A proline sat amid the helical site on this target, a saposin B-type domain protein from Tigriopus californicus. Aliphatic side chains surrounded it, with phenylalanines and polar residues nearby. The binder was a nanobody, and both chains are numbered sequentially. All structures were computer models, and every binding effect was predicted from them rather than measured.

Target: MKTSAVFLLALVASTMAVPHHSNMKALSQARIDVFCDICQVLIQDLDDFITDDTTEGDILGFLENICVPLGLIGLEDICRSFIEEYGPDIIDQLVNENLSPSLLCGPQGLGICDA

Starting nanobody: QVQLQESGGGLVQAGGSLRLSCAASGSIFNLFLMGWYRQAPGKQRELVAAILSTGTTYYANSVKGRFTISRDNAANTVYLQMNSLKPEDTAVYYCNVWQRRRSGYFDQYWGQGTQVTVSS

The predicted pose of the binder on its target:
């Protein structure tokens, strides 16, 4: 436990110390832009997928399946990172908060797209 | 099942242009991702360009600025406009489509390929 915590902190410190500040900002913005793109792909198909009978398990299955076709354009790993990071919030917004899928990516939902 | 038919390949001089088309037919519900891959002799198949149903495009670095992918969702067709062609672009070009079924399951389809040959 102690070794794992120290290892993670050292990794974070190393990455922050090595890249130039503008490079760190550019990498962060590139990641956010890809997450927004993936989210927008998600909500395009999600609105057609969700019905009154759709369960939390159905949504989880859909989220896991959508990353597979993105593997051919090299986005499967980043898609899976997006689902790992935002999956619980996606479920909460759609199931518990009853947010319309069209609002999921913007400020009323996950806030990963500006609009 | 979905069938993919490529067209537009052929022989062209370096610096020239070609437009590839790939029409999808059959049991179509939602064409999620459409794209073009190519394979030169002795090489692995590589992504050339892809376009999502949202219109977002992705390009290999080697073709960026020279090739343009587009799609006509009403015609279930994807296009690749290839300009400023080089001998290094010589390959068999394959159409690739991922369809989302109503159940949420994704299926992948490949075309039979069309030859593009760019002479010096």
């Amino acid at each position: 436990m102690k070794t794992s915590a120290v290892f993670l902190l050292a990794l974070v410190a190393s990455t922050m110390a090595v890249p130039h500040h503008s490079n760190m900002k550019a990498l962060s913005q590139a990641r956010i832009d890809v997450f927004c793109d993936i989210c927008q792909v998600l909500i395009q198909d999600l609105d057609d997928f969700i019905t009154d009978d759709t369960t939390e398990g159905d949504i989880l299955g859909f989220l896991e399946n959508i990353c597979v076709p993105l593997g051919l354009i090299g986005l499967e790993d980043i898609c899976r990172s997006f689902i790992e990071e935002y999956g619980p919030d996606i479920i909460d917004q759609l199931v518990n908060e009853n947010l319309s899928p069209s609002l999921l990516c913007g400020p009323q939902g996950l806030g990963i797209c500006d609009a | 099942q979905v069938q993919l038919q490529e067209s537009g390949g052929g022989l062209v001089q370096a610096g020239g242009s070609l437009r590839l088309s790939c029409a999808a037919s059959g049991s179509i519900f939602n064409l999620f991702l459409m794209g073009w891959y190519r394979q030169a002799p002795g090489k692995q198949r590589e992504l050339v360009a892809a376009i999502l149903s949202t219109g977002t495009t992705y390009y290999a670095n080697s073709v960026k600025g020279r090739f343009t992918i587009s799609r006509d969702n009403a015609a279930n067709t994807v296009y690749l406009q290839m300009n400023s062609l080089k001998p290094e672009d010589t390959a068999v070009y394959y159409c690739n489509v991922w369809q989302r079924r109503r159940s949420g399951y994704f299926d992948q389809y490949w075309g039979q390929g069309t030859q593009v040959t760019v002479s010096s």

Each mutant was compared with the template, the best design up to that point. Replaced residues belong to the binder, and the partners they touch to the target.

## Mutant 1: CDR1 and CDR2

Arginine went in place of Asn30, which hydrogen-bonded to Asp45, methionine in place of Leu33, which grazed Pro69 and Ile73, and leucine in place of Thr56, which grazed Asp37. Predicted affinity improved, and this became the template. Arg30 formed salt bridges with Asp45 and Asp48, Met33 lay against Pro69, Leu72 and Ile73, and Leu56 met Asp37. Charge pairing and fuller hydrophobic contact may both have helped.

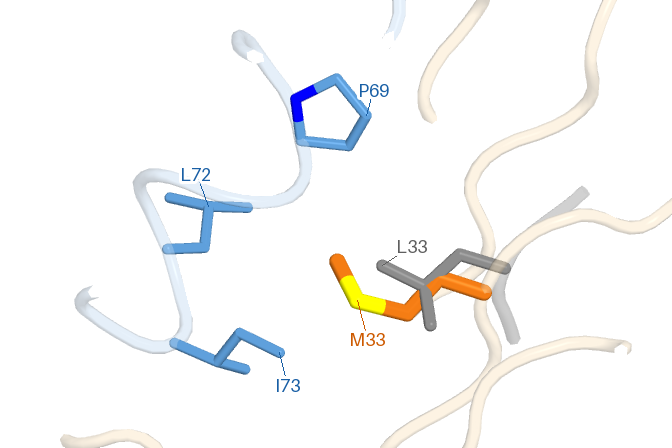
Methionine in place of Leu33 beside Pro69, Leu72 and Ile73, with the old side chain gray, the new one orange and target residues blue. Throughout, dashed lines are the polar contacts of just the one model drawn; the text follows the consensus of the predictions, so the two can differ.

## Mutant 2: positions 33, 56 and 105

Leucine returned in place of Met33 and threonine in place of Leu56, and CDR3 took serine in place of Tyr105, which rested on Asn65. According to the prediction, the binder held the target about equally well, so the template stayed. All three positions lost contact, while the binder's Arg100 gained a salt bridge to Asp48, perhaps compensating.

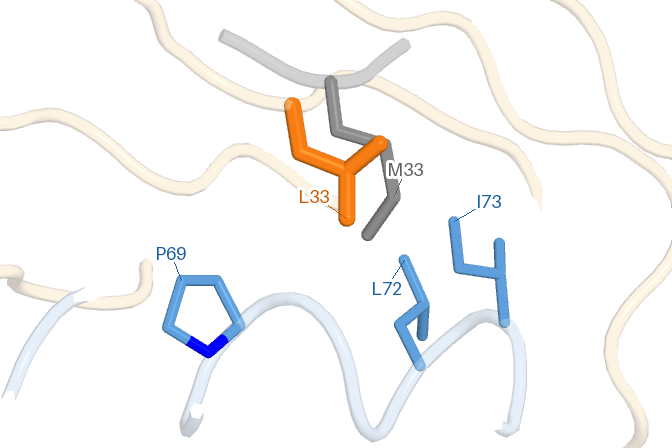
Leucine in place of Met33, with the target's Pro69, Leu72 and Ile73.

## Mutant 3: positions 58, 100 and 106

Aspartate went in place of Tyr58, which lay on Ile73, and lysine in place of Arg100, which touched Phe62 and hydrogen-bonded to its backbone. Glutamate went in place of Phe106, which covered Asn65, Ile66 and Pro69. Together they yielded a far looser predicted binder. No reliable pose emerged, but carboxylates would be expected to suit these largely nonpolar surfaces poorly.

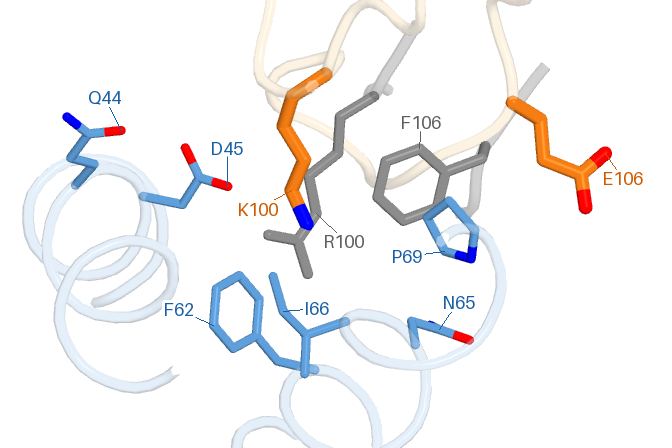
Lysine in place of Arg100 and glutamate in place of Phe106, with the target's Asp45, Phe62, Asn65 and Pro69.

## Mutant 4: CDR2

This mutant had asparagine in place of Ser53, which hydrogen-bonded to Gln44, serine in place of Gly55 and tyrosine in place of Thr57; the latter two had lacked steady partners. The changes increased predicted affinity and were kept. Asn53 only brushed Val41, Ser55 Asp37, and Tyr57 Phe7 and Ile73. Such light contacts explained little, though neighbouring packing also rearranged.

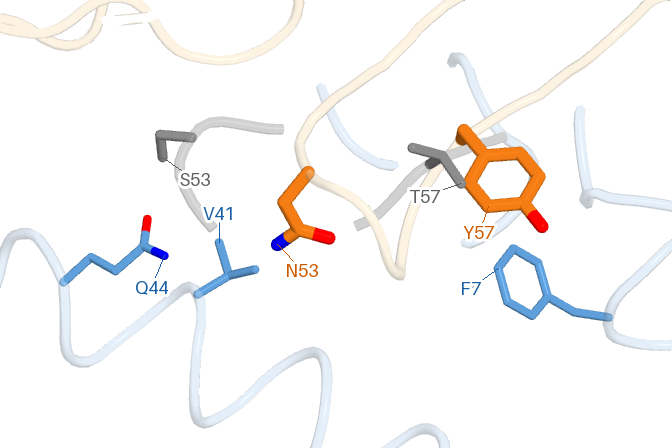
Tyrosine in place of Thr57 and asparagine in place of Ser53, with the target's Phe7, Val41 and Gln44.

## Mutant 5: positions 55 and 106

Glycine returned in place of Ser55, at the edge of Asp37, and isoleucine went in place of Phe106, over Asn65, Ile66 and Pro69. The effect on predicted binding was a large reduction, and the complex could not be modelled confidently. Glycine had served in earlier templates, so suspicion fell on isoleucine, which is hydrophobic but lacks a flat ring.

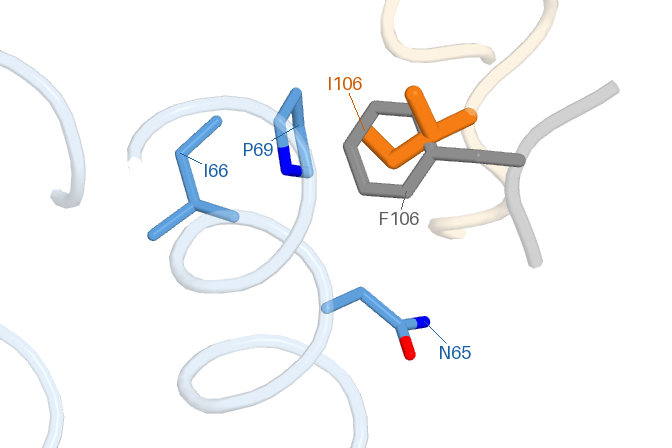
Isoleucine in place of Phe106, with the target's Asn65, Ile66 and Pro69.

## Mutant 6: positions 28 and 103

Threonine went in place of Ile28, which had no steady partner, and aspartate in place of Ser103, which skimmed Phe49. Computed affinity improved, giving a new template. Thr28 remained free and Asp103 merely skimmed Gly61. The pose shifted, bringing the binder's Leu52 onto Leu70 and Arg100 onto Phe49, so the benefit may have been indirect.

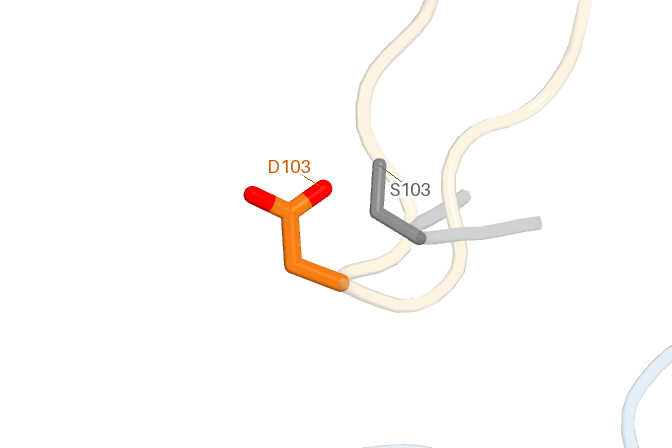
Aspartate in place of Ser103, with no target residue close enough to draw.

## Mutant 7: positions 56 and 104

Isoleucine went in place of Leu56, against Asp37, and arginine in place of Gly104, which lightly touched Gly61, Phe62 and Asn65. The prediction made this binder worse at holding the target. Ile56 kept its partner, and Arg104 reached Phe49, Gly61 and Phe62 and formed a salt bridge with the target's Asp58. The pose moved, however, possibly to accommodate the added bulk.

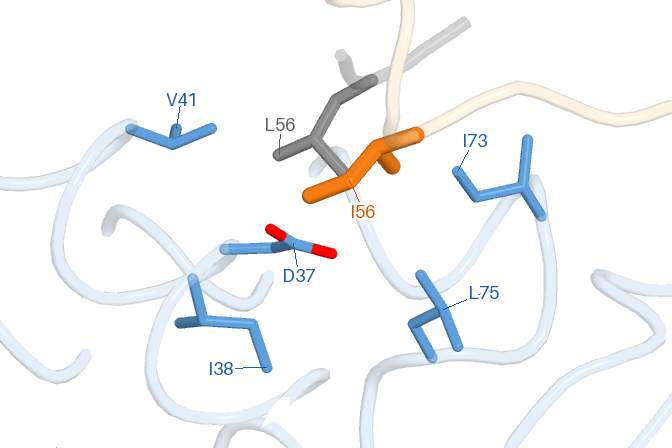
Isoleucine in place of Leu56, with the target's Asp37, Ile38 and Val41.

## Mutant 8: positions 101 and 105

Asparagine went in place of Arg101, which brushed Phe49 and Phe62, and aspartate in place of Tyr105, on Asn65. The pair yielded a tighter predicted binder and was carried forward. Asn101 had no steady partner, but Asp105 and the backbone of the binder's Gly104 both hydrogen-bonded to Asn65. Satisfying that amide plausibly steadied the loop.

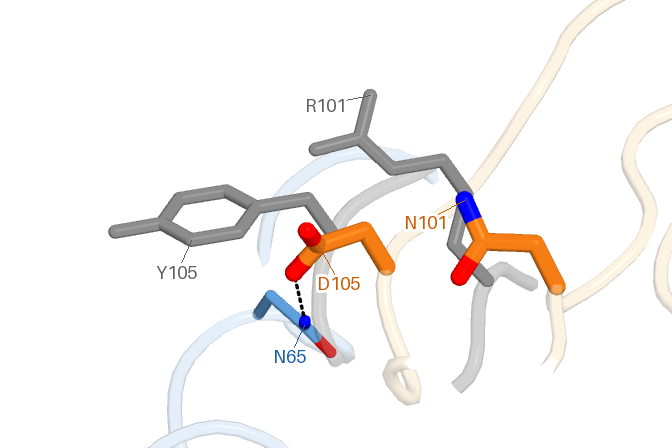
Aspartate in place of Tyr105 and asparagine in place of Arg101, with the target's Asn65.

## Mutant 9: positions 58 and 100

Tryptophan went in place of Tyr58, on Ile73, and phenylalanine in place of Arg100, which now touched Asp45 and Phe62 and hydrogen-bonded to Asn65 and the Phe62 backbone. These changes sharply decreased modelled affinity. In a shifted pose, Trp58 still met Ile73 and Phe100 still met Asp45 and Phe62. Arginine's hydrogen bonds were gone, a likely cost.

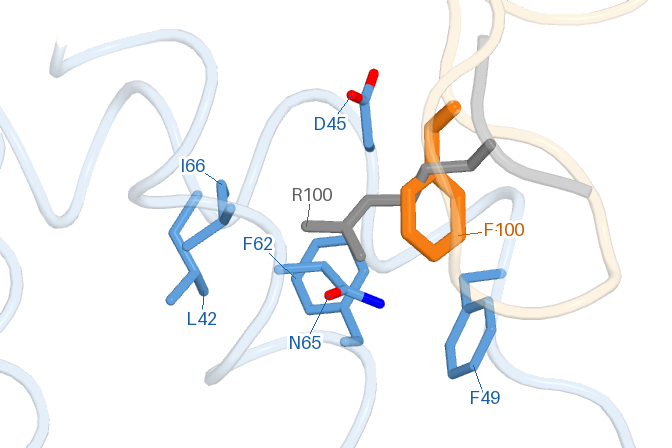
Phenylalanine in place of Arg100, with the target's Asp45, Phe62 and Asn65.

## Mutant 10: positions 33 and 100

This mutant had tryptophan in place of Met33, on Pro69, and tyrosine in place of Arg100, between Asp45, Phe62 and Asn65. The effect on predicted binding was a steep reduction. Trp33 hydrogen-bonded to the Pro69 backbone and reached Leu72 and Ile73, while Tyr100 met Phe49 and Phe62 without hydrogen bonds. The pose shifted and the binder's Trp98 left Val68 and Leu72, suggesting crowding.

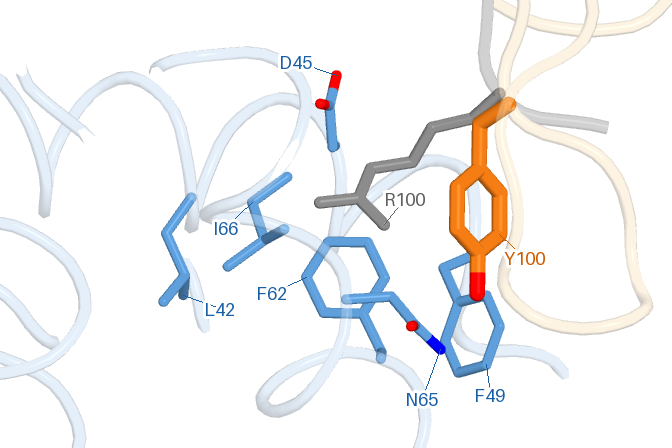
Tyrosine in place of Arg100, with the target's Asp45, Phe49 and Phe62.

## Mutant 11: positions 30, 55 and 106

Histidine went in place of Arg30, now against Gln44, asparagine in place of Ser55, near Asp37, and aspartate in place of Phe106, on Asn65 and Pro69. Predicted affinity worsened greatly. His30 hydrogen-bonded to Asp45 and Asn55 to Asp37, but Asp106 hardly reached its partners. The new bonds apparently could not repay the lost ring.

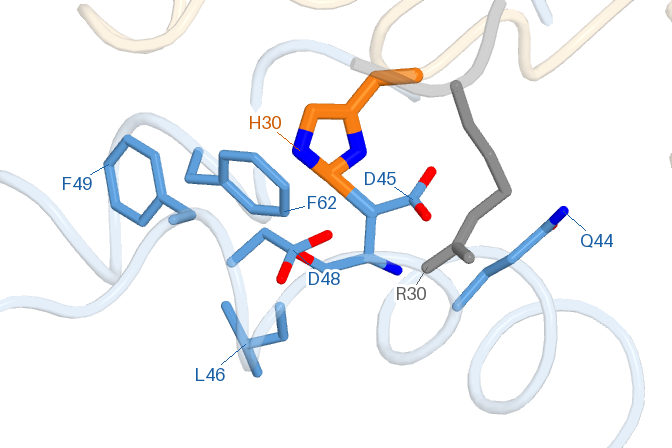
Histidine in place of Arg30, with the target's Gln44, Asp45 and Asp48.

## Mutant 12: positions 103 and 104

Glutamate went in place of Asp103, which skimmed Phe49, and serine in place of Gly104, whose backbone bonded to Asn65. By the prediction, the binder held the target less well. Glu103 grazed Asn65, while Ser104 kept the backbone bond, added another to Asn65 and touched Phe49 and Phe62. These contacts did not explain the loss; the loop may have needed glycine's backbone freedom.

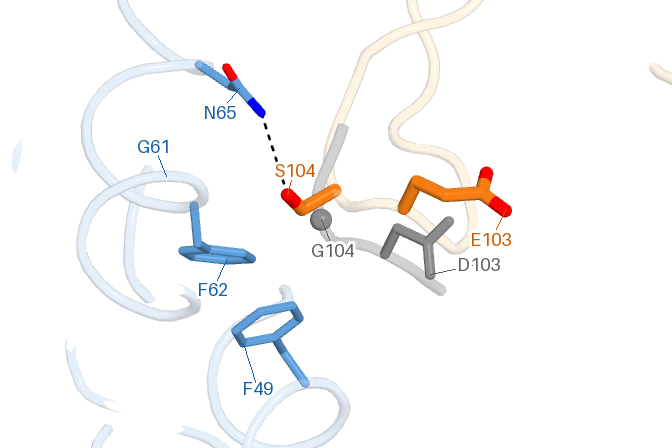
Serine in place of Gly104 and glutamate in place of Asp103, with the target's Phe49, Phe62 and Asn65.

## Mutant 13: positions 53, 100 and 103

Serine went in place of Asn53 and glycine in place of Asp103, light contacts of Val41 and Phe49 respectively, with valine in place of the hydrogen-bonding Arg100. The set yielded a looser predicted binder. Ser53 still brushed Val41, and Gly103 had no steady partner. Val100 touched Phe49 and Phe62, but its inability to donate side-chain hydrogen bonds probably counted against it.

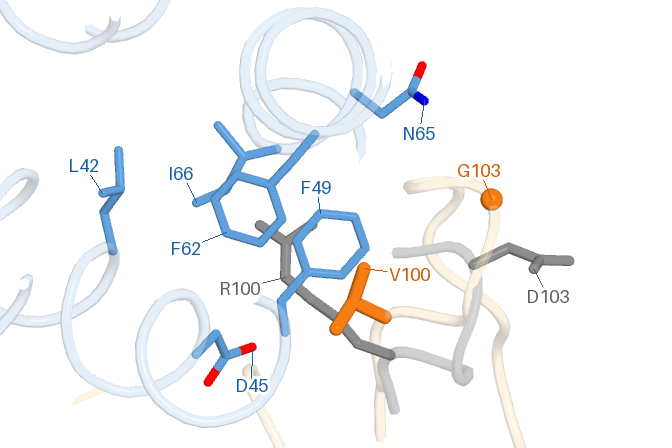
Valine in place of Arg100 and glycine in place of Asp103, with the target's Phe49, Phe62 and Asn65.

## Mutant 14: positions 58 and 105

Isoleucine went in place of Tyr58, on Ile73, and serine in place of Asp105, bonded to Asn65. The changes markedly decreased computed affinity. Ile58 still met Ile73, but Ser105 only skimmed Asn65, the pose shifted, and the binder's Arg100 lost its bond to the Phe62 backbone. Either replacement could have unseated the binder.

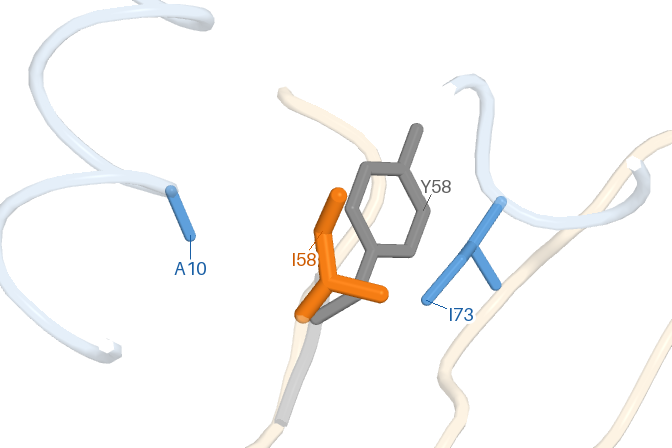
Isoleucine in place of Tyr58, with the old binder laid onto the new pose and the target's Ala10 and Ile73 drawn.

## Mutant 15: positions 103 and 105

Serine went in place of Asp103, at the edge of Phe49, and threonine in place of Asp105, bonded to Asn65. The effect on predicted binding was neutral, and the template stood. Ser103 still skimmed Phe49, and Thr105 rested against Asn65 without the hydrogen bond. Neither charge, it seemed, was essential.

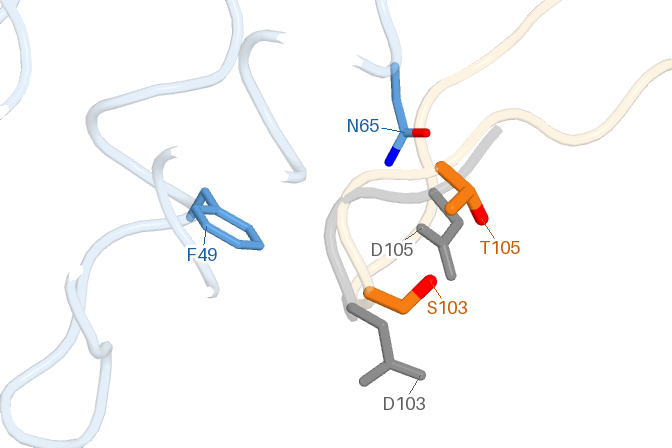
Threonine in place of Asp105 and serine in place of Asp103, with the target's Phe49 and Asn65.

## Mutant 16: positions 55, 100 and 106

Asparagine went in place of both Ser55, near Asp37, and Phe106, on Asn65 and Pro69, with tyrosine in place of Arg100, beside Asp45, Phe62 and Asn65. Modelled affinity worsened severely. In a shifted pose, Asn55 grazed Asp37 and Gln40, Tyr100 touched Phe62 and Asn65, and Asn106 bonded to the Asn65 backbone. Losing both the ring over Pro69 and arginine's bonds was the likely cause.

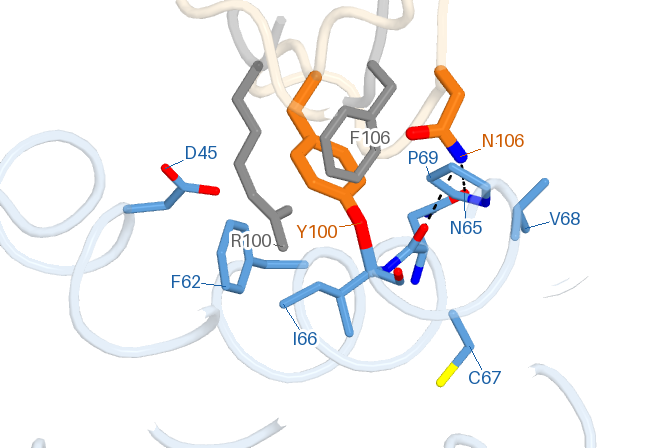
Tyrosine in place of Arg100 and asparagine in place of Phe106, with the target's Phe62, Asn65 and Pro69.

## Mutant 17: CDR3

Isoleucine went in place of Trp98, which spanned Val68, Pro69 and Leu72, with leucine in place of Arg100 and serine in place of Asp105, both bonded to Asn65. According to the prediction, the binder became much worse at holding the target. Ile98 missed Val68, Leu100 kept only Phe62, and Ser105 scarcely reached Asn65. Packing and hydrogen bonding were probably weakened together.

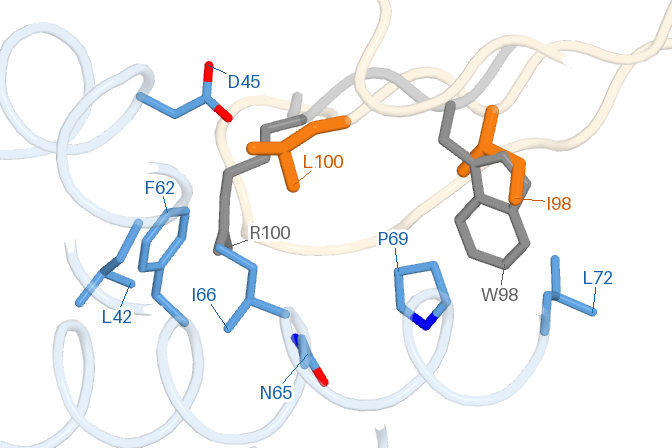
Leucine in place of Arg100 and isoleucine in place of Trp98, with the target's Phe62, Asn65, Pro69 and Leu72.

## What the target wanted

The best design was mutant 8, which also carried the replacements of mutants 1, 4 and 6. Its interface was modelled confidently, and its predicted binding far exceeded the starting nanobody's.

Final nanobody: QVQLQESGGGLVQAGGSLRLSCAASGSTFRLFMMGWYRQAPGKQRELVAAILNTSLYYYANSVKGRFTISRDNAANTVYLQMNSLKPEDTAVYYCNVWQRNRDGDFDQYWGQGTQVTVSS

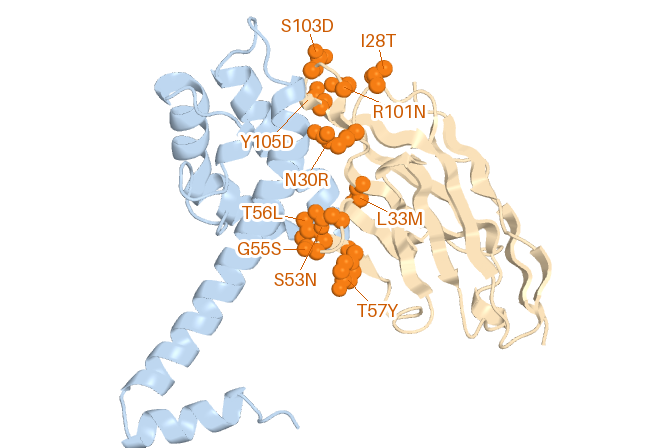
The final complex, with the target pale blue, the binder pale orange and side chains that differ from the start as orange spheres.

The predictions favored hydrophobic cover around the target's Pro69, supplied by the binder's Phe32, Met33, Trp98 and Phe106. The binder's Leu52 and Leu56 extended it over Val41, and Tyr58 covered Ile73. On the polar side, they favored the binder's Arg100, long enough to lie against Asp45 and Phe62 while donating hydrogen bonds. Glycine at 104 and aspartate at 105 engaged the target's Asn65, although threonine at 105 seemed tolerable.

Every mutant that replaced the binder's Tyr58, Trp98, Arg100, Gly104 or Phe106 was predicted to bind worse, though no replacement was tested alone. The predictions thus favored keeping those aromatic rings, the arginine and the glycine, and avoiding acids on the nonpolar patch or extra contacts gained at their expense.